Designing an antibody Fv against a Photobacterium DNAase

The target was a DNAase from Photobacterium: MSEITFHVVRAGTPDIHSHLSRLAEAFVSVHDGDADYSDMLDGIHSGEVSVYHLTGDGVDLTLAGEIVDDAYFIWAVCGRGLRPAIAELSRRVSELGLSALTCGTGKPSAARLYRQALGAVTTHTDEHTNGQQTTWHRLEVVHG

The starting Fv, with heavy (H:) and light (L:) chains each numbered sequentially and distinguished from unprefixed target residues, was: VH: EVQLVESGGGLVQPKGSLKLSCAASGFTFSANIMNWVRQAPGKGLEWVARIQIKLDDYVTYYADSVKDRFTISRDDSQSMLYLQMNNLKTEDTAMYYCVREKSSYWGQGTSVTVSS VL: DIQMTQSPASLSASVGETVTITCRASGNINGLVAWFQQKQGKSPQLLVYNAYKLADGVPSRFSGSGSGTQYSLKINSLQPEDFGSYYCQHKYDVPRTFGGGTKLEIK

A model of the two together, with the target as the first chain:
């Protein structure tokens, strides 16, 4: 098994600021990116959105997410080692009794990565009046 | 159907201890942030404590009025939430509610009376 | 800590009237406010979350509004079953403070 350290980054500590700056990249040049980033920050402040820092075995990745219905919704992810990090997150999420990881992205390259590298299924697409799209993805988690 | 059933309330003397339980059913307990909220007789609502999920290392938060005297905990395998109350004071007299953070679903409450 | 100042503390109204209850937060809570109804002898029940979203099963005569530090719960066409106590709560930070409550009595 990979040796990934899964660290919970608490909202009231100084180290969260660098992680939030890192996560802001996920919202650049996408539909409603500034508003979505602000909404994520509100969720982090309220404690409904959690921030994690995953490190080890070539992984250095910051992730923010929250439980929505039967799934773990990923607000943003930035850094290196996505595939092993998502495998570790999937394992932990499955242990909670959740069925899937979910996310949305306005970046076609990220959508392709999620489908082809992670095996996520596109569940729907929102088309915006400015011609941009948001695609939504679901990755079923292995249950034990 | 979501159900939260509190128990363990009763009459206790000042400086005593009591442990409250909340049995959860009808939802995936291990995936839900849980809270305790209390209401003194004839008074308003006061948030008491919160416990995060295992993914968040079960991080806990407490109201200043109960910090260092109360301990919130959970047993995900049995779908149980707990509140250990130590060094009880008369001002802790209240109805105690188990509350699921998502959708703010409330149990029916269990009564705690701290009196000599 | 963010304090919630709720007004009025009590209110009497007739069936069919429209009433408004307000909460002022001591700091900006970005719309992260919930409203609860508590009937005599019962536990509170969620009415509105995120300032304006109705919880499942809540009649459309209830509505929430506001932004920043000021928020309101409005009940249109008041019904006999609406009497009881109402509380706001912010979801912005810990502690999750409640307003002091409003007792609504039907004339």
């Amino acid at each position: 098994m990979s040796e990934i350290t899964f660290h919970v980054v608490r909202a009231g500590t100084p180290d969260i600021h660098s992680h939030l700056s890192r996560l802001a990249e996920a919202f650049v040049s996408v539909h409603d990116g500034d508003a979505d980033y602000s909404d994520m920050l509100d969720g982090i402040h309220s404690g409904e959105v959690s921030v994690y820092h995953l490190t080890g075995d070539g992984v250095d990745l910051t992730l923010a997410g929250e439980i929505v219905d039967d799934a773990y919704f990923i607000w943003a992810v930035c850094g290196r080692g996505l595939r092993p990090a998502i495998a570790e997150l999937s394992r932990r999420v499955s242990e909670l009794g959740l069925s899937a990881l979910t996310c949305g992205t306005g970046k076609p390259s990220a959508a392709r990565l999620y489908r082809q590298a992670l095996g996520a299924v596109t569940t729907h697409t929102d088309e915006h009046t400015n011609g941009q799209q948001t695609t939504w993805h679901r990755l079923e988690v292995v249950h034990g | 159907e979501v159900q939260l059933v509190e128990s363990g309330g009763g009459l206790v003397q000042p400086k005593g201890s009591l442990k409250l339980s909340c049995a959860a059913s009808g939802f995936t307990f291990s995936a839900n942030i849980m809270n305790w909220v209390r209401q003194a007789p004839g008074k308003g609502l006061e948030w008491v404590a919160r416990i995060q999920i295992k993914l968040d290392d079960y991080v806990t938060y407490y109201a200043d009025s109960v910090k260092d005297r109360f301990t919130i905990s959970r047993d995900d395998s049995q779908s149980m939430l707990y509140l250990q109350m130590n060094n009880l004071k008369t001002e802790d007299t209240a109805m105690y509610y188990c509350v699921r953070e998502k959708s703010s679903y409330w149990g029916q409450g269990t009564s705690v009376t701290v009196s000599s | 800590d963010i304090q919630m100042t709720q007004s009025p503390a009590s209110l009497s109204a007739s069936v069919g009237e429209t009433v408004t209850i307000t909460c002022r937060a001591s700091g900006n809570i970005n719309g992260l406010v919930a409203w609860f109804q508590q009937k005599q002898g019962k536990s509170p029940q969620l009415l509105v979350y995120n300032a304006y979203k109705l919880a499942d099963g809540v009649p459309s005569r209830f509505s929430g509004s506001g932004s920043g530090t000021q928020y309101s719960l409005k009940i249109n066409s008041l019904q006999p079953e609406d009497f009881g106590s109402y509380y706001c709560q912010h979801k912005y930070d810990v502690p999750r403070t409640f307003g002091g409550g409003t007792k609504l009595e039907i004339k």

All structures and outcomes described here are model predictions, not experimental results.

The first variant carried H:S30Y in CDR-H1 and was predicted to bind more weakly than the starting design. The serine had packed against L96 and hydrogen-bonded to its backbone, whereas tyrosine kept only the packing. H:A31 shifted from L98 to I67, and H:T28 lost contact with G97, suggesting that the bulky ring displaced the loop.

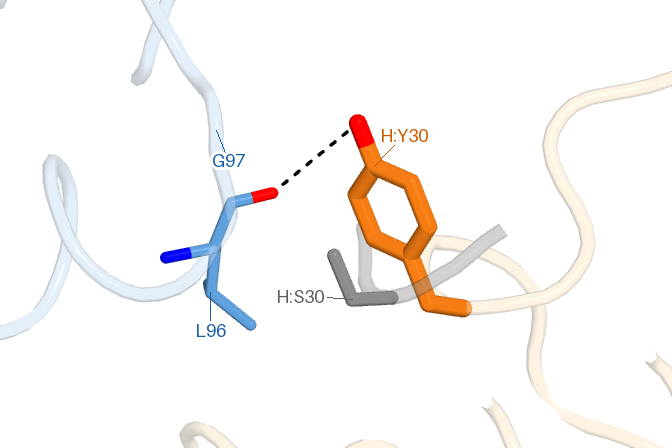
H:S30Y is shown near L96 and G97, with the old side chain gray, the new one orange and target residues blue. Throughout, dashed lines are the polar contacts of just the one model drawn; the text follows the consensus of the predictions, so the two can differ.

Combining H:Q52H and H:K54R in CDR-H2 left predicted binding about the same. Glutamine had grazed G47 and S50, and histidine grazed only G47. Arginine turned the lysine's marginal contact with E95 and L96 into a salt bridge with E95, but the pair brought no net benefit and was not kept.

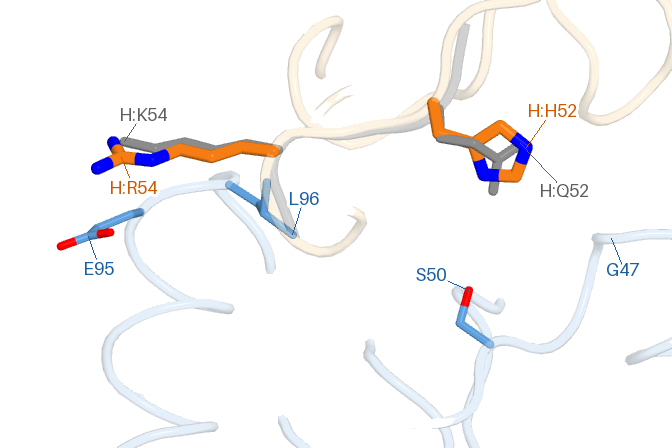
H:Q52H and H:K54R are shown with G47, S50, E95 and L96.

With H:I33D in CDR-H1 and H:R50S in CDR-H2, the Fv was predicted to bind far more weakly. No reliable binding pose emerged. H:R50 had hydrogen-bonded to the backbone of G47, which H:I33 only brushed. Serine was probably too short to replace that bond, and aspartate may have been unwelcome near the acidic E48.

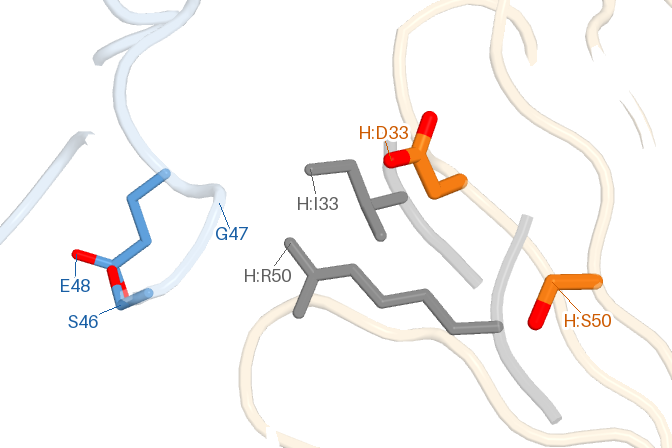
H:I33D and H:R50S are shown with S46, G47 and E48.

The CDR-L3 mutations L:Y92R and L:R96G made little difference to predicted binding. The new arginine exchanged the tyrosine's packing on H45 for a salt bridge with D42 and retained the backbone hydrogen bond to S46. Glycine gave up the bond from L:R96 to the S46 backbone, and L:N30 stopped packing on D42. Gains and losses may have cancelled, and the starting design remained the current lead.

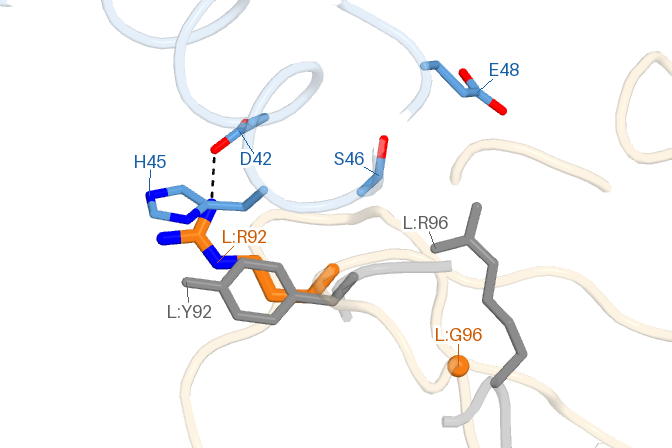
L:Y92R and L:R96G are shown with D42, H45, S46 and E48.

A variant with H:K54E and H:L55I in CDR-H2 was predicted to bind much more weakly. The model could not place it with confidence. H:L55 had filled a largely hydrophobic pocket formed by F6, Y52, Y72, L89, R92 and L96. Isoleucine branches closer to the backbone and may have fitted poorly, while glutamate would have put a negative charge near E95. Either could have been responsible.

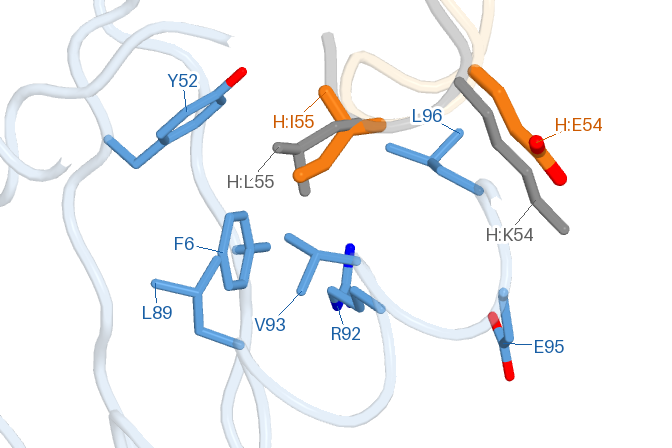
H:K54E and H:L55I are shown with target residues including F6, Y52, R92, E95 and L96.

Pairing H:I53W with H:L55Q in the same loop gave a variant predicted to bind far more weakly. Its position on the target was uncertain. Tryptophan may have been too large for the space where H:I53 had packed on I67 and L96, and burying a polar glutamine in the leucine's pocket would probably have been costly.

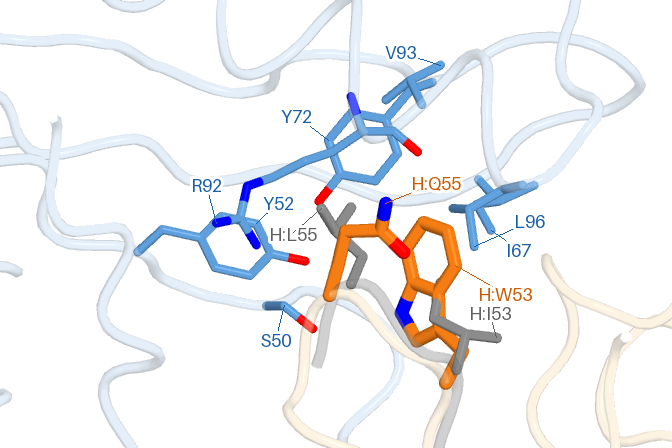
H:I53W and H:L55Q, laid onto the earlier design's pose, are shown with target residues including Y52, I67, Y72 and L96.

The variant carrying H:S30A in CDR-H1 and L:D93G in CDR-L3 was predicted to bind more tightly. Alanine, like tyrosine earlier, kept the packing on L96 without the hydrogen bond, so small size may have mattered more here than the hydroxyl. The aspartate had packed on H45, and glycine instead formed a backbone-to-backbone hydrogen bond with it, perhaps helped by its flexibility. The L:Y92 bond to S46 was lost, as was packing by H:T28 on G97 and L:N30 on D42. Neither mutation could be credited alone, and both entered the current lead.

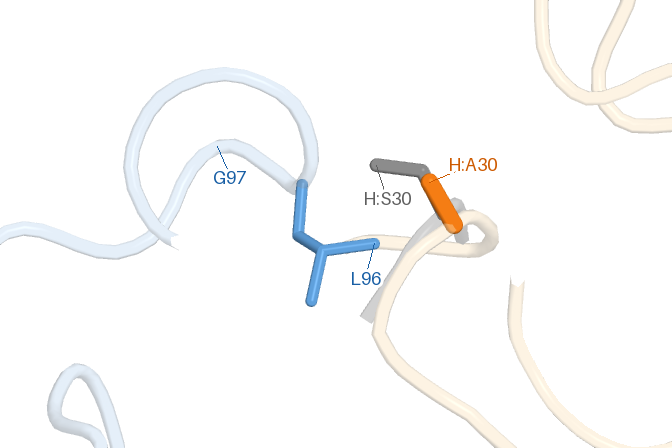
H:S30A is shown with L96 and G97.

When H:K54G and H:D56E were introduced into CDR-H2, the Fv was predicted to bind much more weakly. It had no dependable pose. In the current lead, H:K54 formed a salt bridge with E95, and H:D56 hydrogen-bonded to the strand residues S50 and Y52. Glycine removed the positive charge and may have loosened the loop, while the longer glutamate may have overshot the two hydroxyls.

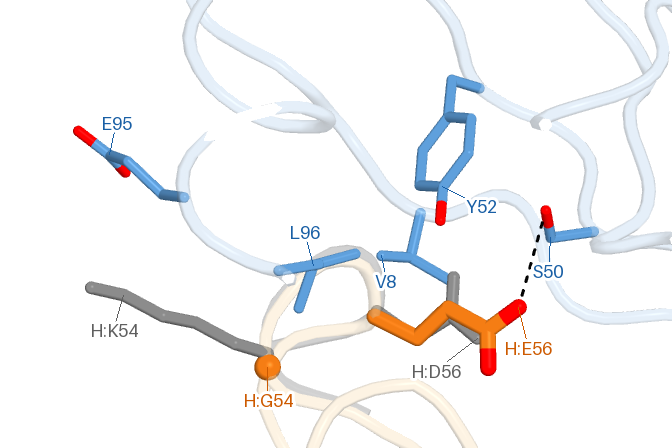
H:K54G and H:D56E are shown with V8, S50, Y52, E95 and L96.

H:K54A in CDR-H2, together with the reversion L:G93D in CDR-L3, yielded an Fv predicted to bind more weakly. Alanine lost the salt bridge with E95 and only brushed L96. Aspartate gave up the backbone bond to H45 and made little contact with H45 or S46. Although L:N30 regained its packing on D42 and L:Y92 its bond to S46, these apparently did not compensate.

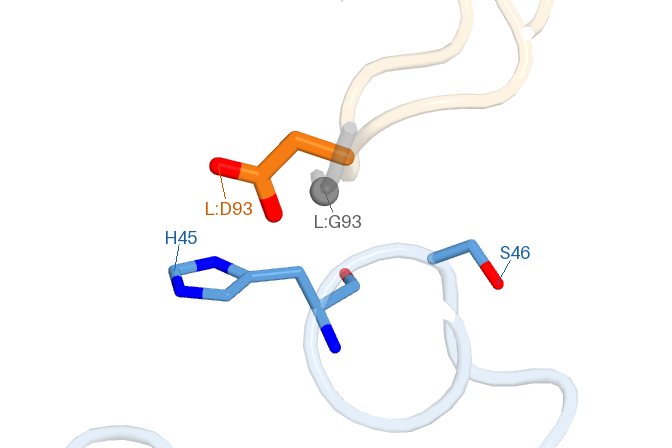
L:G93D is shown with H45 and S46.

A variant combining H:I53S in CDR-H2 with L:Y92F in CDR-L3 was predicted to bind more tightly. Phenylalanine packed on H45 as tyrosine had, so the hydroxyl seemed dispensable. Serine gave up the isoleucine's packing on I67 and barely reached L96, and the H:K54 salt bridge with E95 disappeared. However, new packing appeared between H:T28 and G97, H:A31 and L96, and H:D56 and Y52. The smaller residue may have let the heavy-chain loops settle differently, though its effect was not isolated. This variant became the current lead.

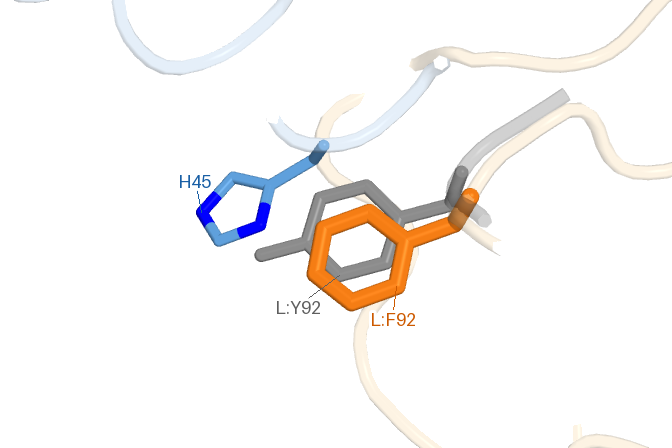
L:Y92F is shown with H45.

With H:L55F in CDR-H2 and L:F92H in CDR-L3, the Fv was predicted to bind far more weakly. No convincing complex was modelled. Phenylalanine may have crowded the pocket where leucine packed on F6, Y52, Y72, R92 and L96. Histidine also put a more polar ring in the position facing H45, so the two effects could not be separated.

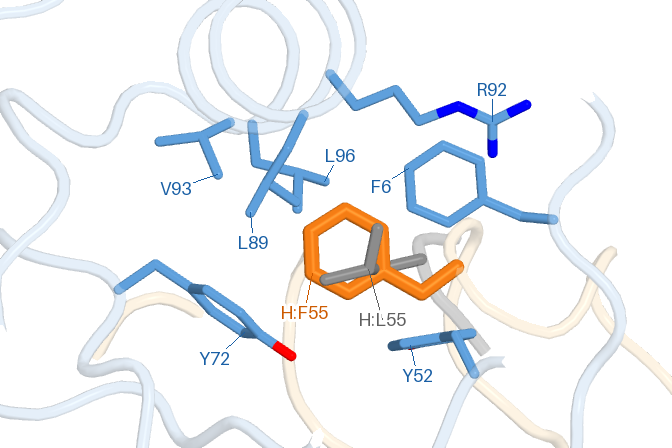
H:L55F is shown with F6, Y52, Y72, L89, R92, V93 and L96.

The CDR-H2 pair H:K54L and H:D57E produced a variant predicted to bind much more weakly. Glutamate kept the aspartate's packing on V8 and added a salt bridge with R10. Leucine grazed L96, where lysine had grazed both E95 and L96. These modest changes did not explain so large a loss.

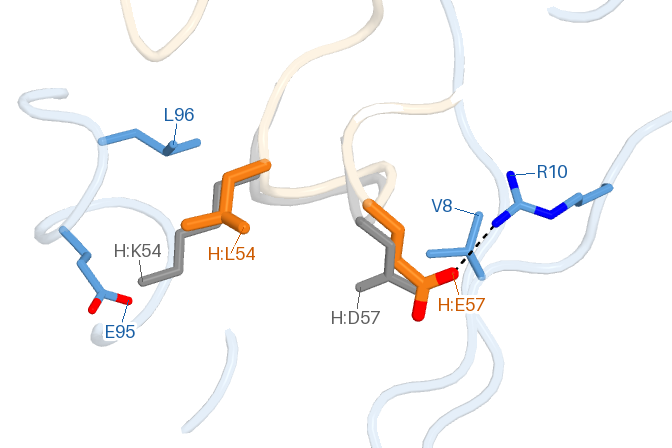
H:K54L and H:D57E are shown with V8, R10, E95 and L96.

On its own, H:D57E was predicted to bind about as tightly as the current lead. It again packed on V8 and reached R10, but the salt bridge gave no clear advantage, and the mutation was not kept. The comparison pointed to H:K54L as the likely cause of the preceding loss. A positive charge near E95 may have helped even without a steady salt bridge.

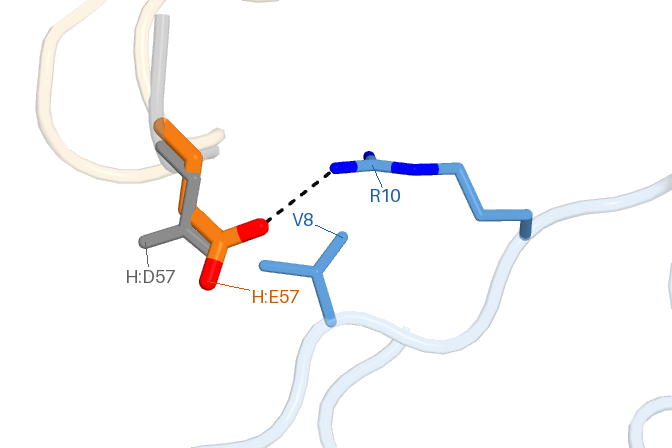
H:D57E is shown with V8 and R10.

The single mutation H:D56N in CDR-H2 gave an Fv predicted to bind more weakly. Asparagine preserved the hydrogen bonds to S50 and Y52 and the packing on Y52, and added packing on V8. The contacts alone did not account for the loss, but a charged carboxylate may have accepted stronger hydrogen bonds than a neutral amide.

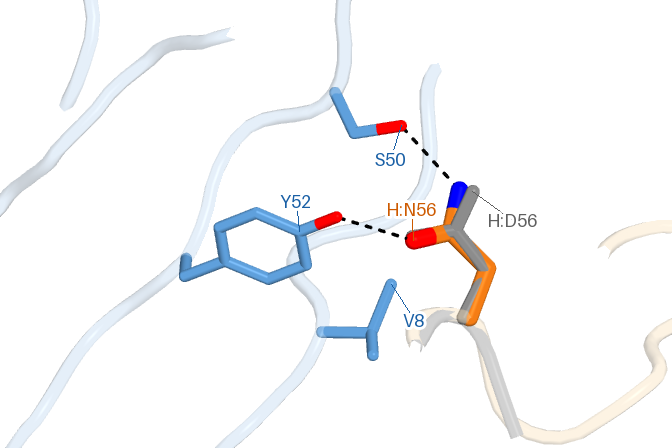
H:D56N is shown with V8, S50 and Y52.

With H:Q52H alone in CDR-H2, the Fv was predicted to bind more tightly. Histidine only brushed G47, where glutamine had brushed G47 and S50, and H:D56 stopped packing on Y52, so direct contacts offered no explanation. The earlier pairing with H:K54R had shown no gain, suggesting that the effect depended on the surrounding sequence. The mutation was retained.

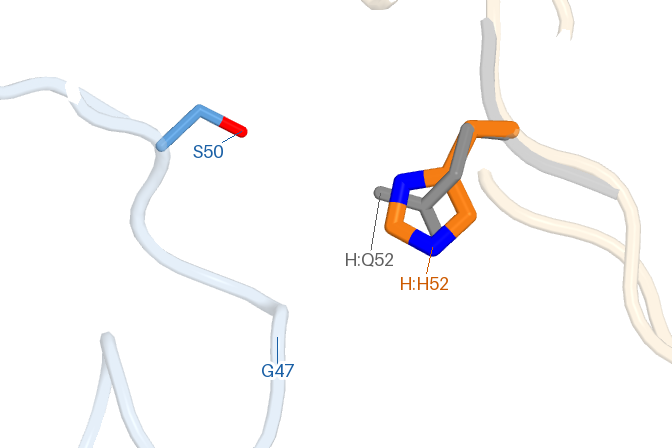
H:Q52H is shown with G47 and S50.

This variant was the best overall, carrying H:S30A, H:Q52H, H:I53S, L:Y92F and L:D93G. It had a confidently modelled interface and was predicted to bind far more tightly than the starting design.

Its sequences were: VH: EVQLVESGGGLVQPKGSLKLSCAASGFTFAANIMNWVRQAPGKGLEWVARIHSKLDDYVTYYADSVKDRFTISRDDSQSMLYLQMNNLKTEDTAMYYCVREKSSYWGQGTSVTVSS VL: DIQMTQSPASLSASVGETVTITCRASGNINGLVAWFQQKQGKSPQLLVYNAYKLADGVPSRFSGSGSGTQYSLKINSLQPEDFGSYYCQHKFGVPRTFGGGTKLEIK

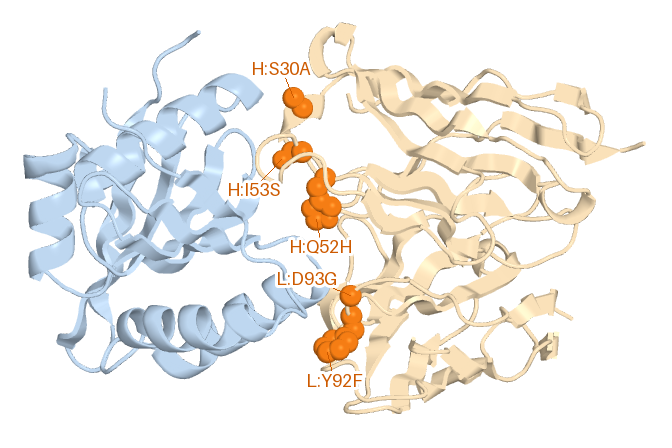
The final complex is shown with the target pale blue, the Fv pale orange and side chains that differ from the start as orange spheres.

For this target, the predictions favored an interface centered on CDR-H2, with leucine at H:55 in the pocket lined by F6, Y52, Y72, R92 and L96, and aspartate at H:56 bonding to S50 and Y52. They also favored a positive side chain at H:54 near E95, and histidine at H:52 in the final context. Small residues at H:30 and H:53 and a backbone-bonding glycine at L:93 accompanied gains, as did phenylalanine at L:92 against H45, though each arrived in a pair. In the final model, H:R50 and L:R96 bonded to the S46 backbone, and the untested H:K102 in CDR-H3 formed a salt bridge with E66.

The predictions argued against bulk at H:30, removing the charge at H:54 or H:56, and changing H:I33 and H:R50 together. Every variant that replaced H:L55 lost its pose, although each also carried a second mutation. Added salt bridges to D42, E95 or R10 did not bring tighter predicted binding, so preserving the pocket fit and its neighboring hydrogen bonds appeared to matter more than adding charge pairs.